Designing a minibinder against a DUF6957 family protein

The target is a DUF6957 family protein from Pseudomonadaceae.

Target sequence: MSEDQARVIYRDSGVESMAIVRDWFVIPNDFDEWEWPPVPDYSLVKPFKLFCGEILEDRKQRDLGEVYITSYLRFFVNNNSFITANTTYLLVGEGGIVKNYNAVIEETLVDQILKFD

Starting binder: GRRVVFEIDVHSPGEMMFVRLWVVNRLLRRLGVEDASDEERERLARLLTFEVIQDDDGFQVKLLTTEEEFARRVERVRAQ

Structure prediction before any mutation:
Amino acid sequence: MSEDQARVIYRDSGVESMAIVRDWFVIPNDFDEWEWPPVPDYSLVKPFKLFCGEILEDRKQRDLGEVYITSYLRFFVNNNSFITANTTYLLVGEGGIVKNYNAVIEETLVDQILKFD
Amino acid sequence: GRRVVFEIDVHSPGEMMFVRLWVVNRLLRRLGVEDASDEERERLARLLTFEVIQDDDGFQVKLLTTEEEFARRVERVRAQ
């Protein structure tokens, strides 16, 4: 989505934990090799995390360091909202999926995530 | 939320290599170095030191390697 669209949602939403992010990439995370953070209920999450290269707004005002990596995905909405158990990430601009240390921007990103539904 | 400092091995090797390369590319842009090869970038990526801190929903990845130290590493890697 555009930054202006994200800022309208951010302003108007009553969601307590919400951030606006740019330079984002979905990271597949194989539970069988690397499960971190621990998953309390596998039926509630999908094996994806969000890499956030830049956070534009954060209601929790977290100290982000160089980059931020989220917990596991619960819902990926309209290719522009990455929702974890704790936070809604509004996705600005085009993103991608991490593949072999390189970011890939693909039209099938939604299809790749939806395969776990 | 809980704050914990973790070693790099709390993330998959591929996930951390992506983070390393992203940060290398950002640092190289700050230095005005645009022509580093993929091999040079990978070598630089392995030299970075990070602190990983868990918060309420995820991980903050903080660079411990200074820009000054990184610039010296760039000179050494590119001289080889």

All structures and binding effects described here come from computer prediction, and none has been measured in a laboratory.

The first step changes binder Val61 to Ile. The valine, in the binder's second strand, makes backbone hydrogen bonds with target Glu66 and Val67 and rests against Val67. Predicted affinity increases, and this design becomes the incumbent. Isoleucine keeps those contacts and also reaches target Ile69. Its extra carbon probably fills hydrophobic space while preserving the branched shape that suits a strand.

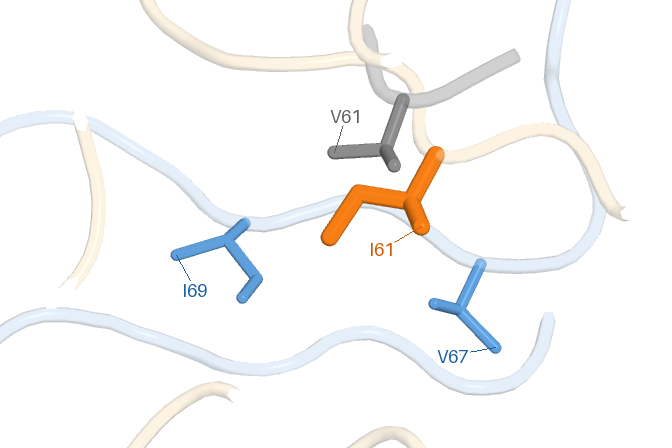
Binder Val61 to Ile beside target Val67 and Ile69, with the old side chain gray, the new one orange and target residues blue. The close-ups each come from a single predicted structure, whose polar contacts are dashed; the text counts only contacts that most of the models share.

Next come binder Phe18 to Ile and Phe59 to Gln. Phe18, in the first helix, lies against target Phe25, Phe51, Val98, Tyr101 and Ile113, while Phe59, in the second strand, contacts target Trp36 and Pro37. The pair is predicted to bind worse. The binder shifts, Ile18 misses Phe25 and Ile113, and Gln59 keeps only its backbone bond to target Ile69. Losing either ring's hydrophobic coverage could be responsible.

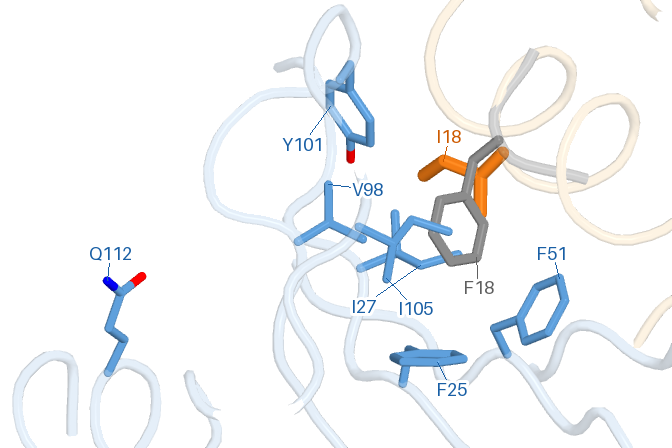
Binder Phe18 to Ile, with target residues including Phe25, Phe51, Val98 and Tyr101.

In the first helix, binder Val19 to Trp is tried with Val23 to Pro. The valines touch target Phe51 and Glu66, respectively. Predicted affinity is much lower. Trp19 reaches target Ile69 and Tyr101, Pro23 only grazes target Val67, and the displaced binder loses its salt bridge from Glu15 to target Lys49. Both the bulky ring and a mid-helix proline are plausible causes.

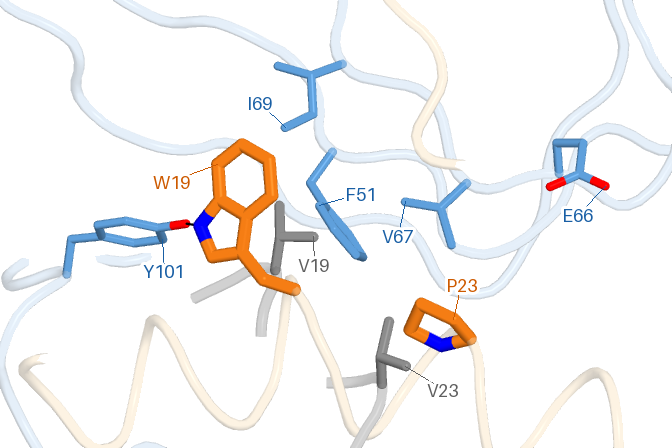
Binder Val19 to Trp and Val23 to Pro, with target Phe51, Glu66, Val67, Ile69 and Tyr101.

Binder Val24 to Ala accompanies Gln60 to Ser. The helical valine has no lasting target contact, while the strand's glutamine touches target Asp63 and Tyr68 and hydrogen bonds to the Asp63 backbone. The calculation favors the pair, which joins Ile61 in the incumbent. Ser60 bonds to the backbone of both target Asp63 and Gly65 and sits against Leu64, so a short polar side chain seems to fit this loop. Ala24 stays off the interface but may help by stabilizing the helix, and the two effects cannot be separated.

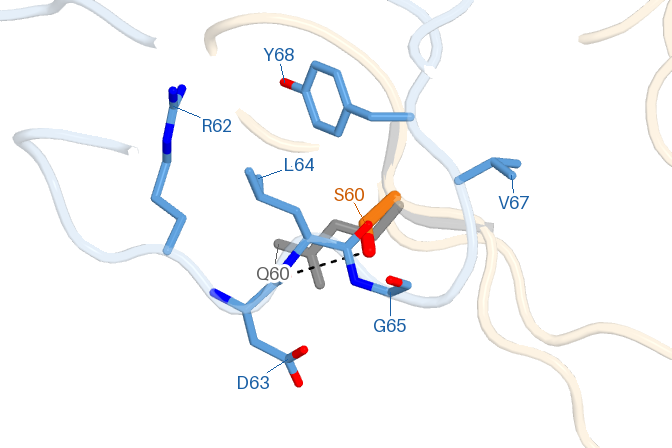
Binder Gln60 to Ser, with target Arg62, Asp63, Leu64, Gly65, Val67 and Tyr68.

The next step combines binder Asp9 to Glu with Gly14 to Pro. Asp9, in the loop before the first helix, brushes target Trp34 and Trp36, and Gly14, near the helix's start, brushes target Tyr101. Predicted affinity decreases sharply. Pro14 settles against Tyr101, but Glu9 finds no stable partner. Binder Val10, His11 and Ser12 leave target Trp36, Ile69 and Trp34, respectively, suggesting a disturbed loop.

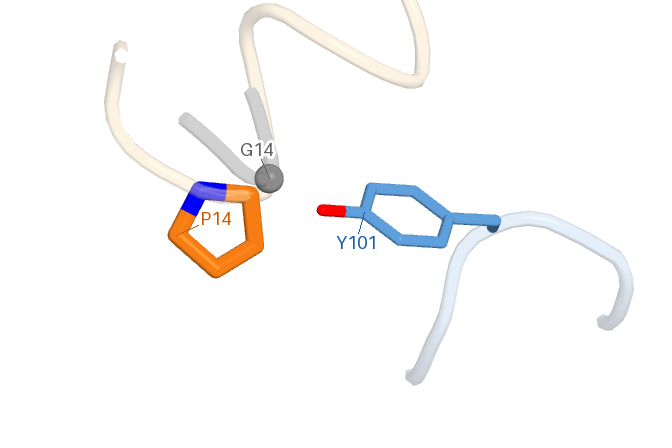
Binder Gly14 to Pro, with target Tyr101.

Binder Gly14 to Pro is then tested alone, again replacing the glycine that skims target Tyr101. The calculation strongly disfavors it. The binder moves, the proline makes no lasting contact, and the same loop contacts disappear. This substitution is therefore sufficient for the predicted loss, perhaps because a rigid residue right after binder Pro13 prevents the backbone from positioning the loop.

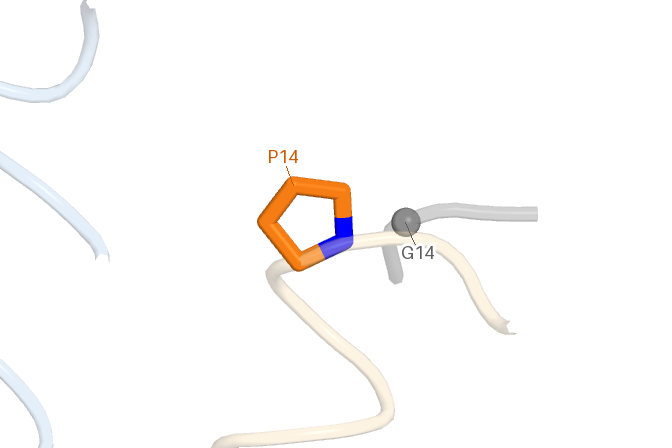
Binder Gly14 to Pro, with no target residue near enough to be drawn.

Binder Gly14 to Pro now appears with Arg72 to Glu, a charge reversal in the third helix, where the arginine has no persistent target partner. This design is predicted to bind far worse than the incumbent. Pro14 touches target Tyr101, Glu72 stays clear of the target, and the loop detaches again as the binder shifts. The proline could account for all of this, so little is learned about position 72.

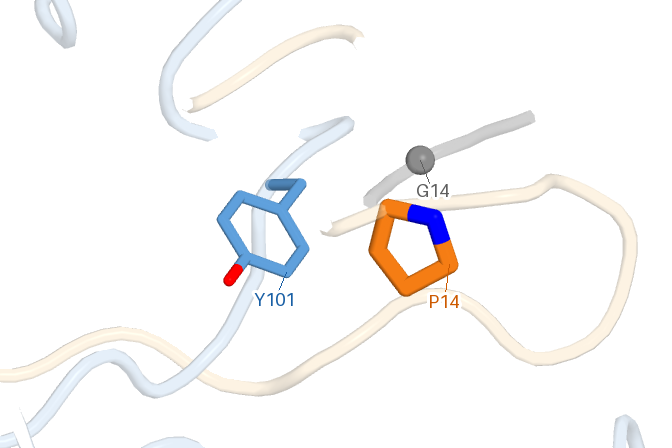
Binder Gly14 to Pro, shown beside target Tyr101.

Binder Ile8 to Ser replaces a loop residue that only skims target Trp34. Predicted affinity is essentially unchanged, and the incumbent stays. Serine lightly touches target Trp36, so this peripheral position appears not to need a hydrophobic side chain. Binder Val10 and Phe59 also lose contact with Trp36, a caution against blaming other outcomes on those contacts alone.

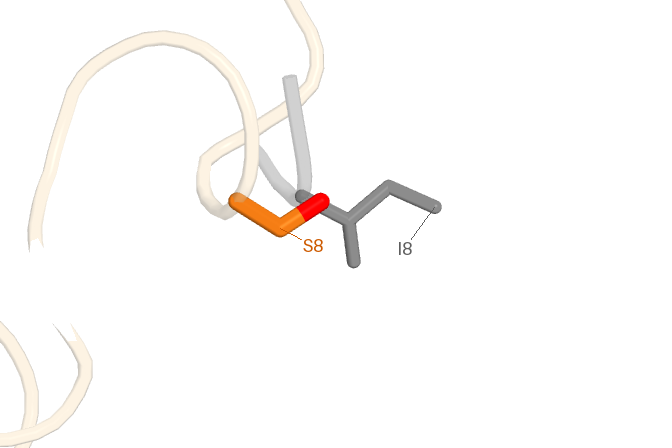
Binder Ile8 to Ser, with no target residue within drawing range.

Binder Asp57 to Thr comes with Lys62 to Asp. Asp57, in the loop before the second strand, hydrogen bonds with target Ser71 and Thr87 and touches Asn86. Lys62 forms a salt bridge with target Asp63. Together the substitutions are expected to reduce affinity greatly. In a shifted arrangement, Thr57 trades the Thr87 bond for bonds to target Arg62 and Tyr68, while Asp62 touches target Gly65. Replacing the salt bridge with like charges is a likely penalty, though the threonine may contribute.

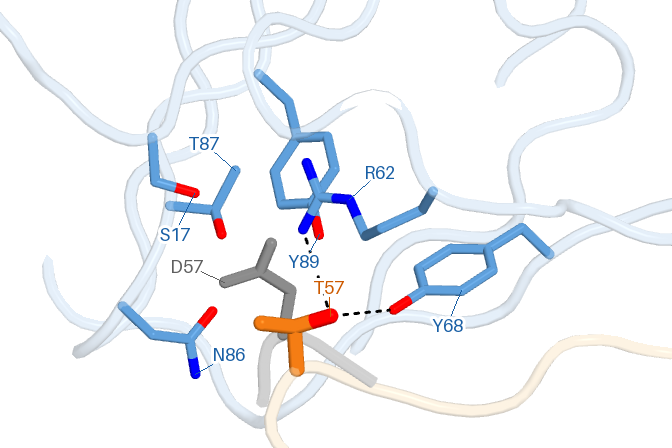
Binder Asp57 to Thr, with target residues including Arg62, Tyr68, Asn86 and Thr87.

The following step changes binder Ser60 to Met and Ile61 to Leu. The serine bonds to the backbone of target Asp63 and Gly65, and the isoleucine contacts target Val67 and Ile69. Predicted affinity falls steeply. Met60 lies against target Asp63 and Tyr68 without the serine's hydrogen bonds. Leu61 keeps its hydrophobic partners but loses the backbone bond to target Glu66. The binder shifts, and either substitution might have loosened the strand pairing.

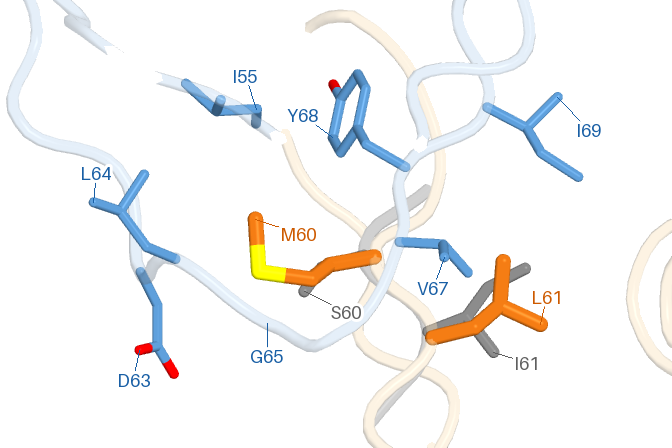
Binder Ser60 to Met and Ile61 to Leu, with target residues including Asp63, Gly65, Val67 and Ile69.

Binder Phe59 to Val alters the strand residue that touches target Trp36 and pairs with the Ile69 backbone. Predicted affinity is lower. Valine retains both interactions and adds side-chain contact with Ile69, but binder Val10 and His11 lose their target partners. The larger ring may support the surrounding packing better, which would also fit the earlier design containing Gln59.

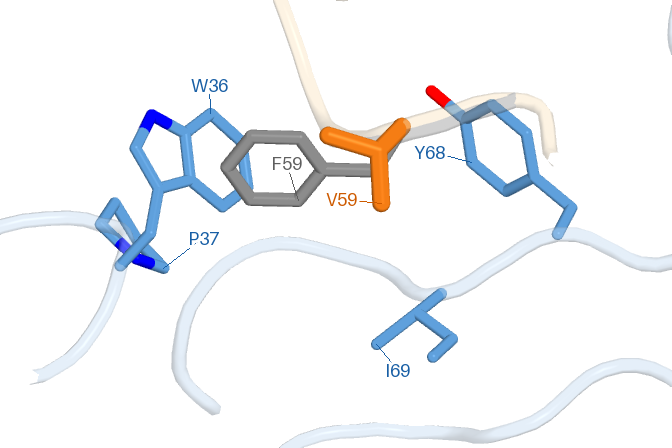
Binder Phe59 to Val, with target Trp36, Pro37, Tyr68 and Ile69.

Binder Arg26 to Asn is paired with Phe59 to Lys. From the first helix, Arg26 forms a salt bridge with target Glu66 and bonds to the backbone of Gly53 and Glu66, while Phe59 lies against target Trp36. The result is predicted to bind much worse. The binder repositions, with Asn26 just grazing target Phe51 and Lys59 leaving Trp36 and Ile69 for target Pro37 and Lys49. Asparagine lacks arginine's reach and charge, and lysine puts a charge at a hydrophobic site, so both may matter.

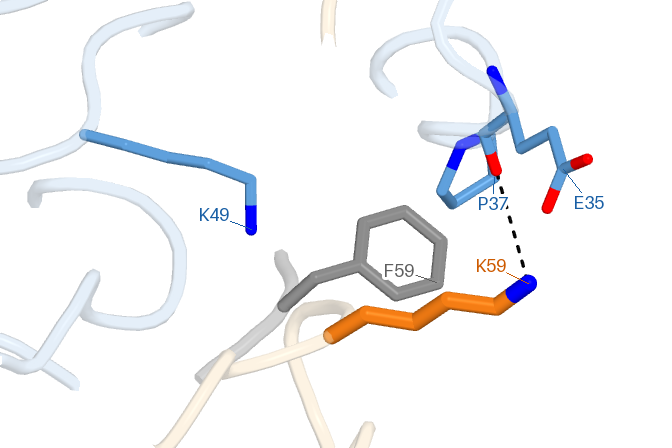
Binder Phe59 to Lys near target Glu35, Pro37 and Lys49, with the old binder superimposed on the new pose.

Next are binder Arg46 to Tyr and Leu63 to Tyr. Arg46, in the second helix, has no stable target contact, and Leu63, in the second strand, touches target Glu66. The calculation disfavors the pair by a wide margin. Tyr46 remains off the interface and Tyr63 still meets Glu66, although binder Arg26 loses its bond to that residue's backbone. Crowding is possible, but the contacts do not explain so large a drop.

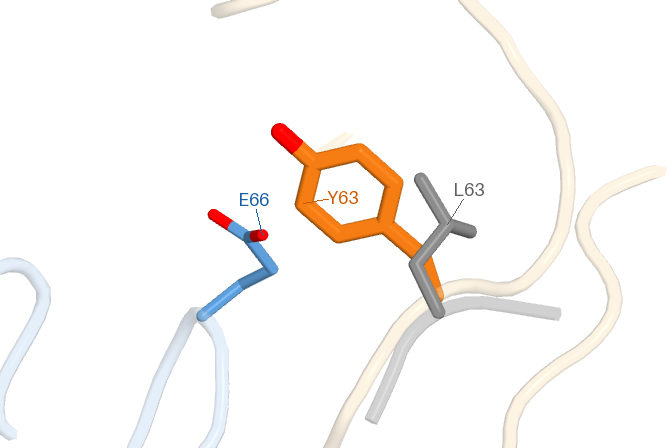
Binder Leu63 to Tyr, with target Glu66.

Binder Arg2 to Tyr and Ser12 to Asn change loop residues: Arg2 brushes target Asp63, and Ser12 sits against target Trp34. A large decrease in predicted affinity follows. Neither replacement holds a target contact, and the binder shifts as Val10 and His11 disengage. The loop may need a small residue at position 12, though the tyrosine's role is unresolved.

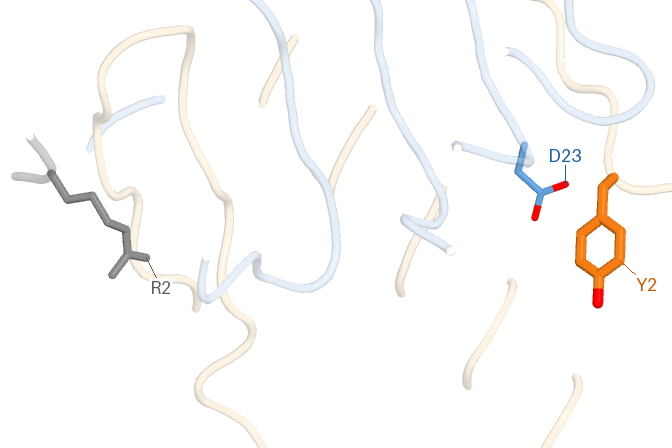
Binder Arg2 to Tyr near target Asp23, with the old binder overlaid on the new pose.

Binder Val23 to Tyr enlarges the helix residue resting on target Glu66. It is expected to reduce affinity substantially. Tyrosine hydrogen bonds to Glu66 and touches target Val67, but the binder moves and its Val10, His11 and Glu15 lose packing contacts. The ring probably needs more room than the original arrangement offers, outweighing its new bond.

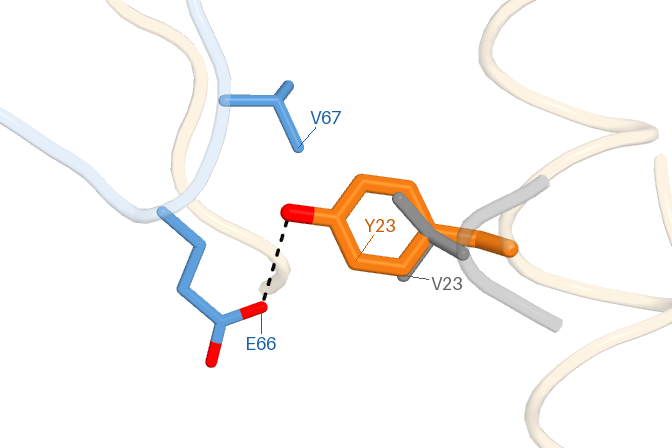
Binder Val23 to Tyr, with target Glu66 and Val67.

Binder Glu15 to Arg reverses the charge of a helix residue that touches target Ile27 and forms a salt bridge with Lys49. Predicted affinity is far lower. Arginine leaves both partners for target Tyr101, and the preceding loop loses its contacts as the binder shifts. Repulsion from Lys49, in place of attraction, is the likely reason.

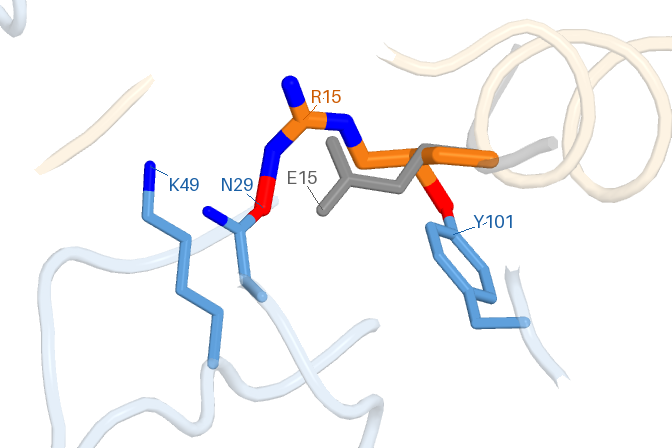
Binder Glu15 to Arg with target Asn29, Lys49 and Tyr101, the old binder superimposed on the new pose.

Binder Trp22 to Met is combined with Val23 to Tyr. The tryptophan spans target Asp23, Phe25, Phe51 and Gly53, and the valine meets target Glu66. The calculation strongly disfavors this design. With the binder displaced, Met22 keeps the phenylalanines and reaches target Ile113 but gives up Asp23 and Gly53, while Tyr23 contacts Glu66 and Val67. Since the tyrosine alone already caused a large predicted loss, the methionine's cost is unknown.

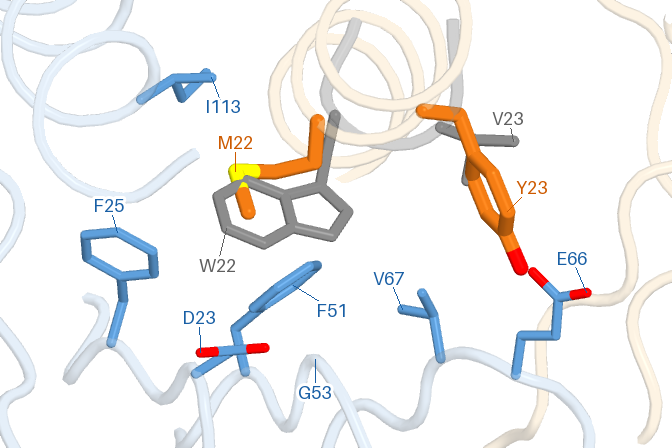
Binder Trp22 to Met and Val23 to Tyr, with target residues including Phe25, Phe51, Glu66 and Val67.

Binder Met17 to Asp replaces a helix residue lying against target Tyr101. Predicted affinity decreases. Aspartate has no lasting target contact, the binder shifts, and its loop at positions 10 to 12 lets go. A short, charged side chain is probably a poor substitute for methionine against an aromatic ring.

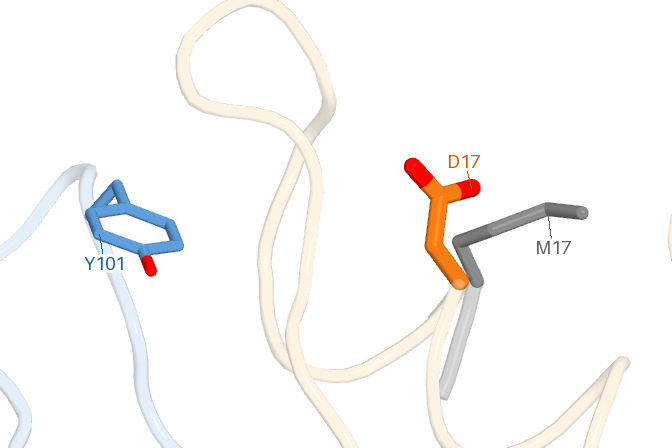
Binder Met17 to Asp, with target Tyr101.

The best design overall carries Val24 to Ala, Gln60 to Ser and Val61 to Ile. It is predicted to bind far better than the starting binder, with a confidently modelled interface.

Final binder: GRRVVFEIDVHSPGEMMFVRLWVANRLLRRLGVEDASDEERERLARLLTFEVIQDDDGFSIKLLTTEEEFARRVERVRAQ

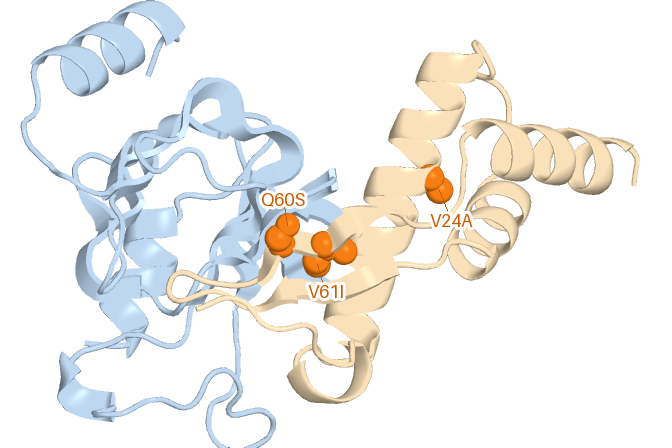
The final complex, with the target pale blue, the binder pale orange and side chains that differ from the start as orange spheres.

Against this target, the predictions favor a binder strand paired with the backbone of target Glu66, Val67 and Ile69. Along that strand they prefer an aromatic residue at 59 and isoleucine at 61. The best design also has a small hydrogen-bonding serine at 60, Lys62 opposite target Asp63, and Asp57 bonding to target Ser71 and Thr87, although these positions were only changed in combinations.

Beside the strand, the binder's first helix covers target Phe25, Phe51, Val98 and Tyr101 with hydrophobic Met17, Phe18, Val19 and Trp22. Complementary charges flank this patch, with binder Glu15 facing target Lys49 and binder Arg26 and Arg30 facing target Glu66. The calculations favor keeping valine at 23 and glycine at 14, with the preceding loop against target Trp34, Trp36 and Ile69.

They disfavor proline at binder position 14, a positive charge at 15, aspartate at 17, a bulky ring at 23 and a smaller side chain at 59. New contacts that come with displacing the binder do not improve predicted affinity here, whereas the favored designs make modest adjustments within the existing fit.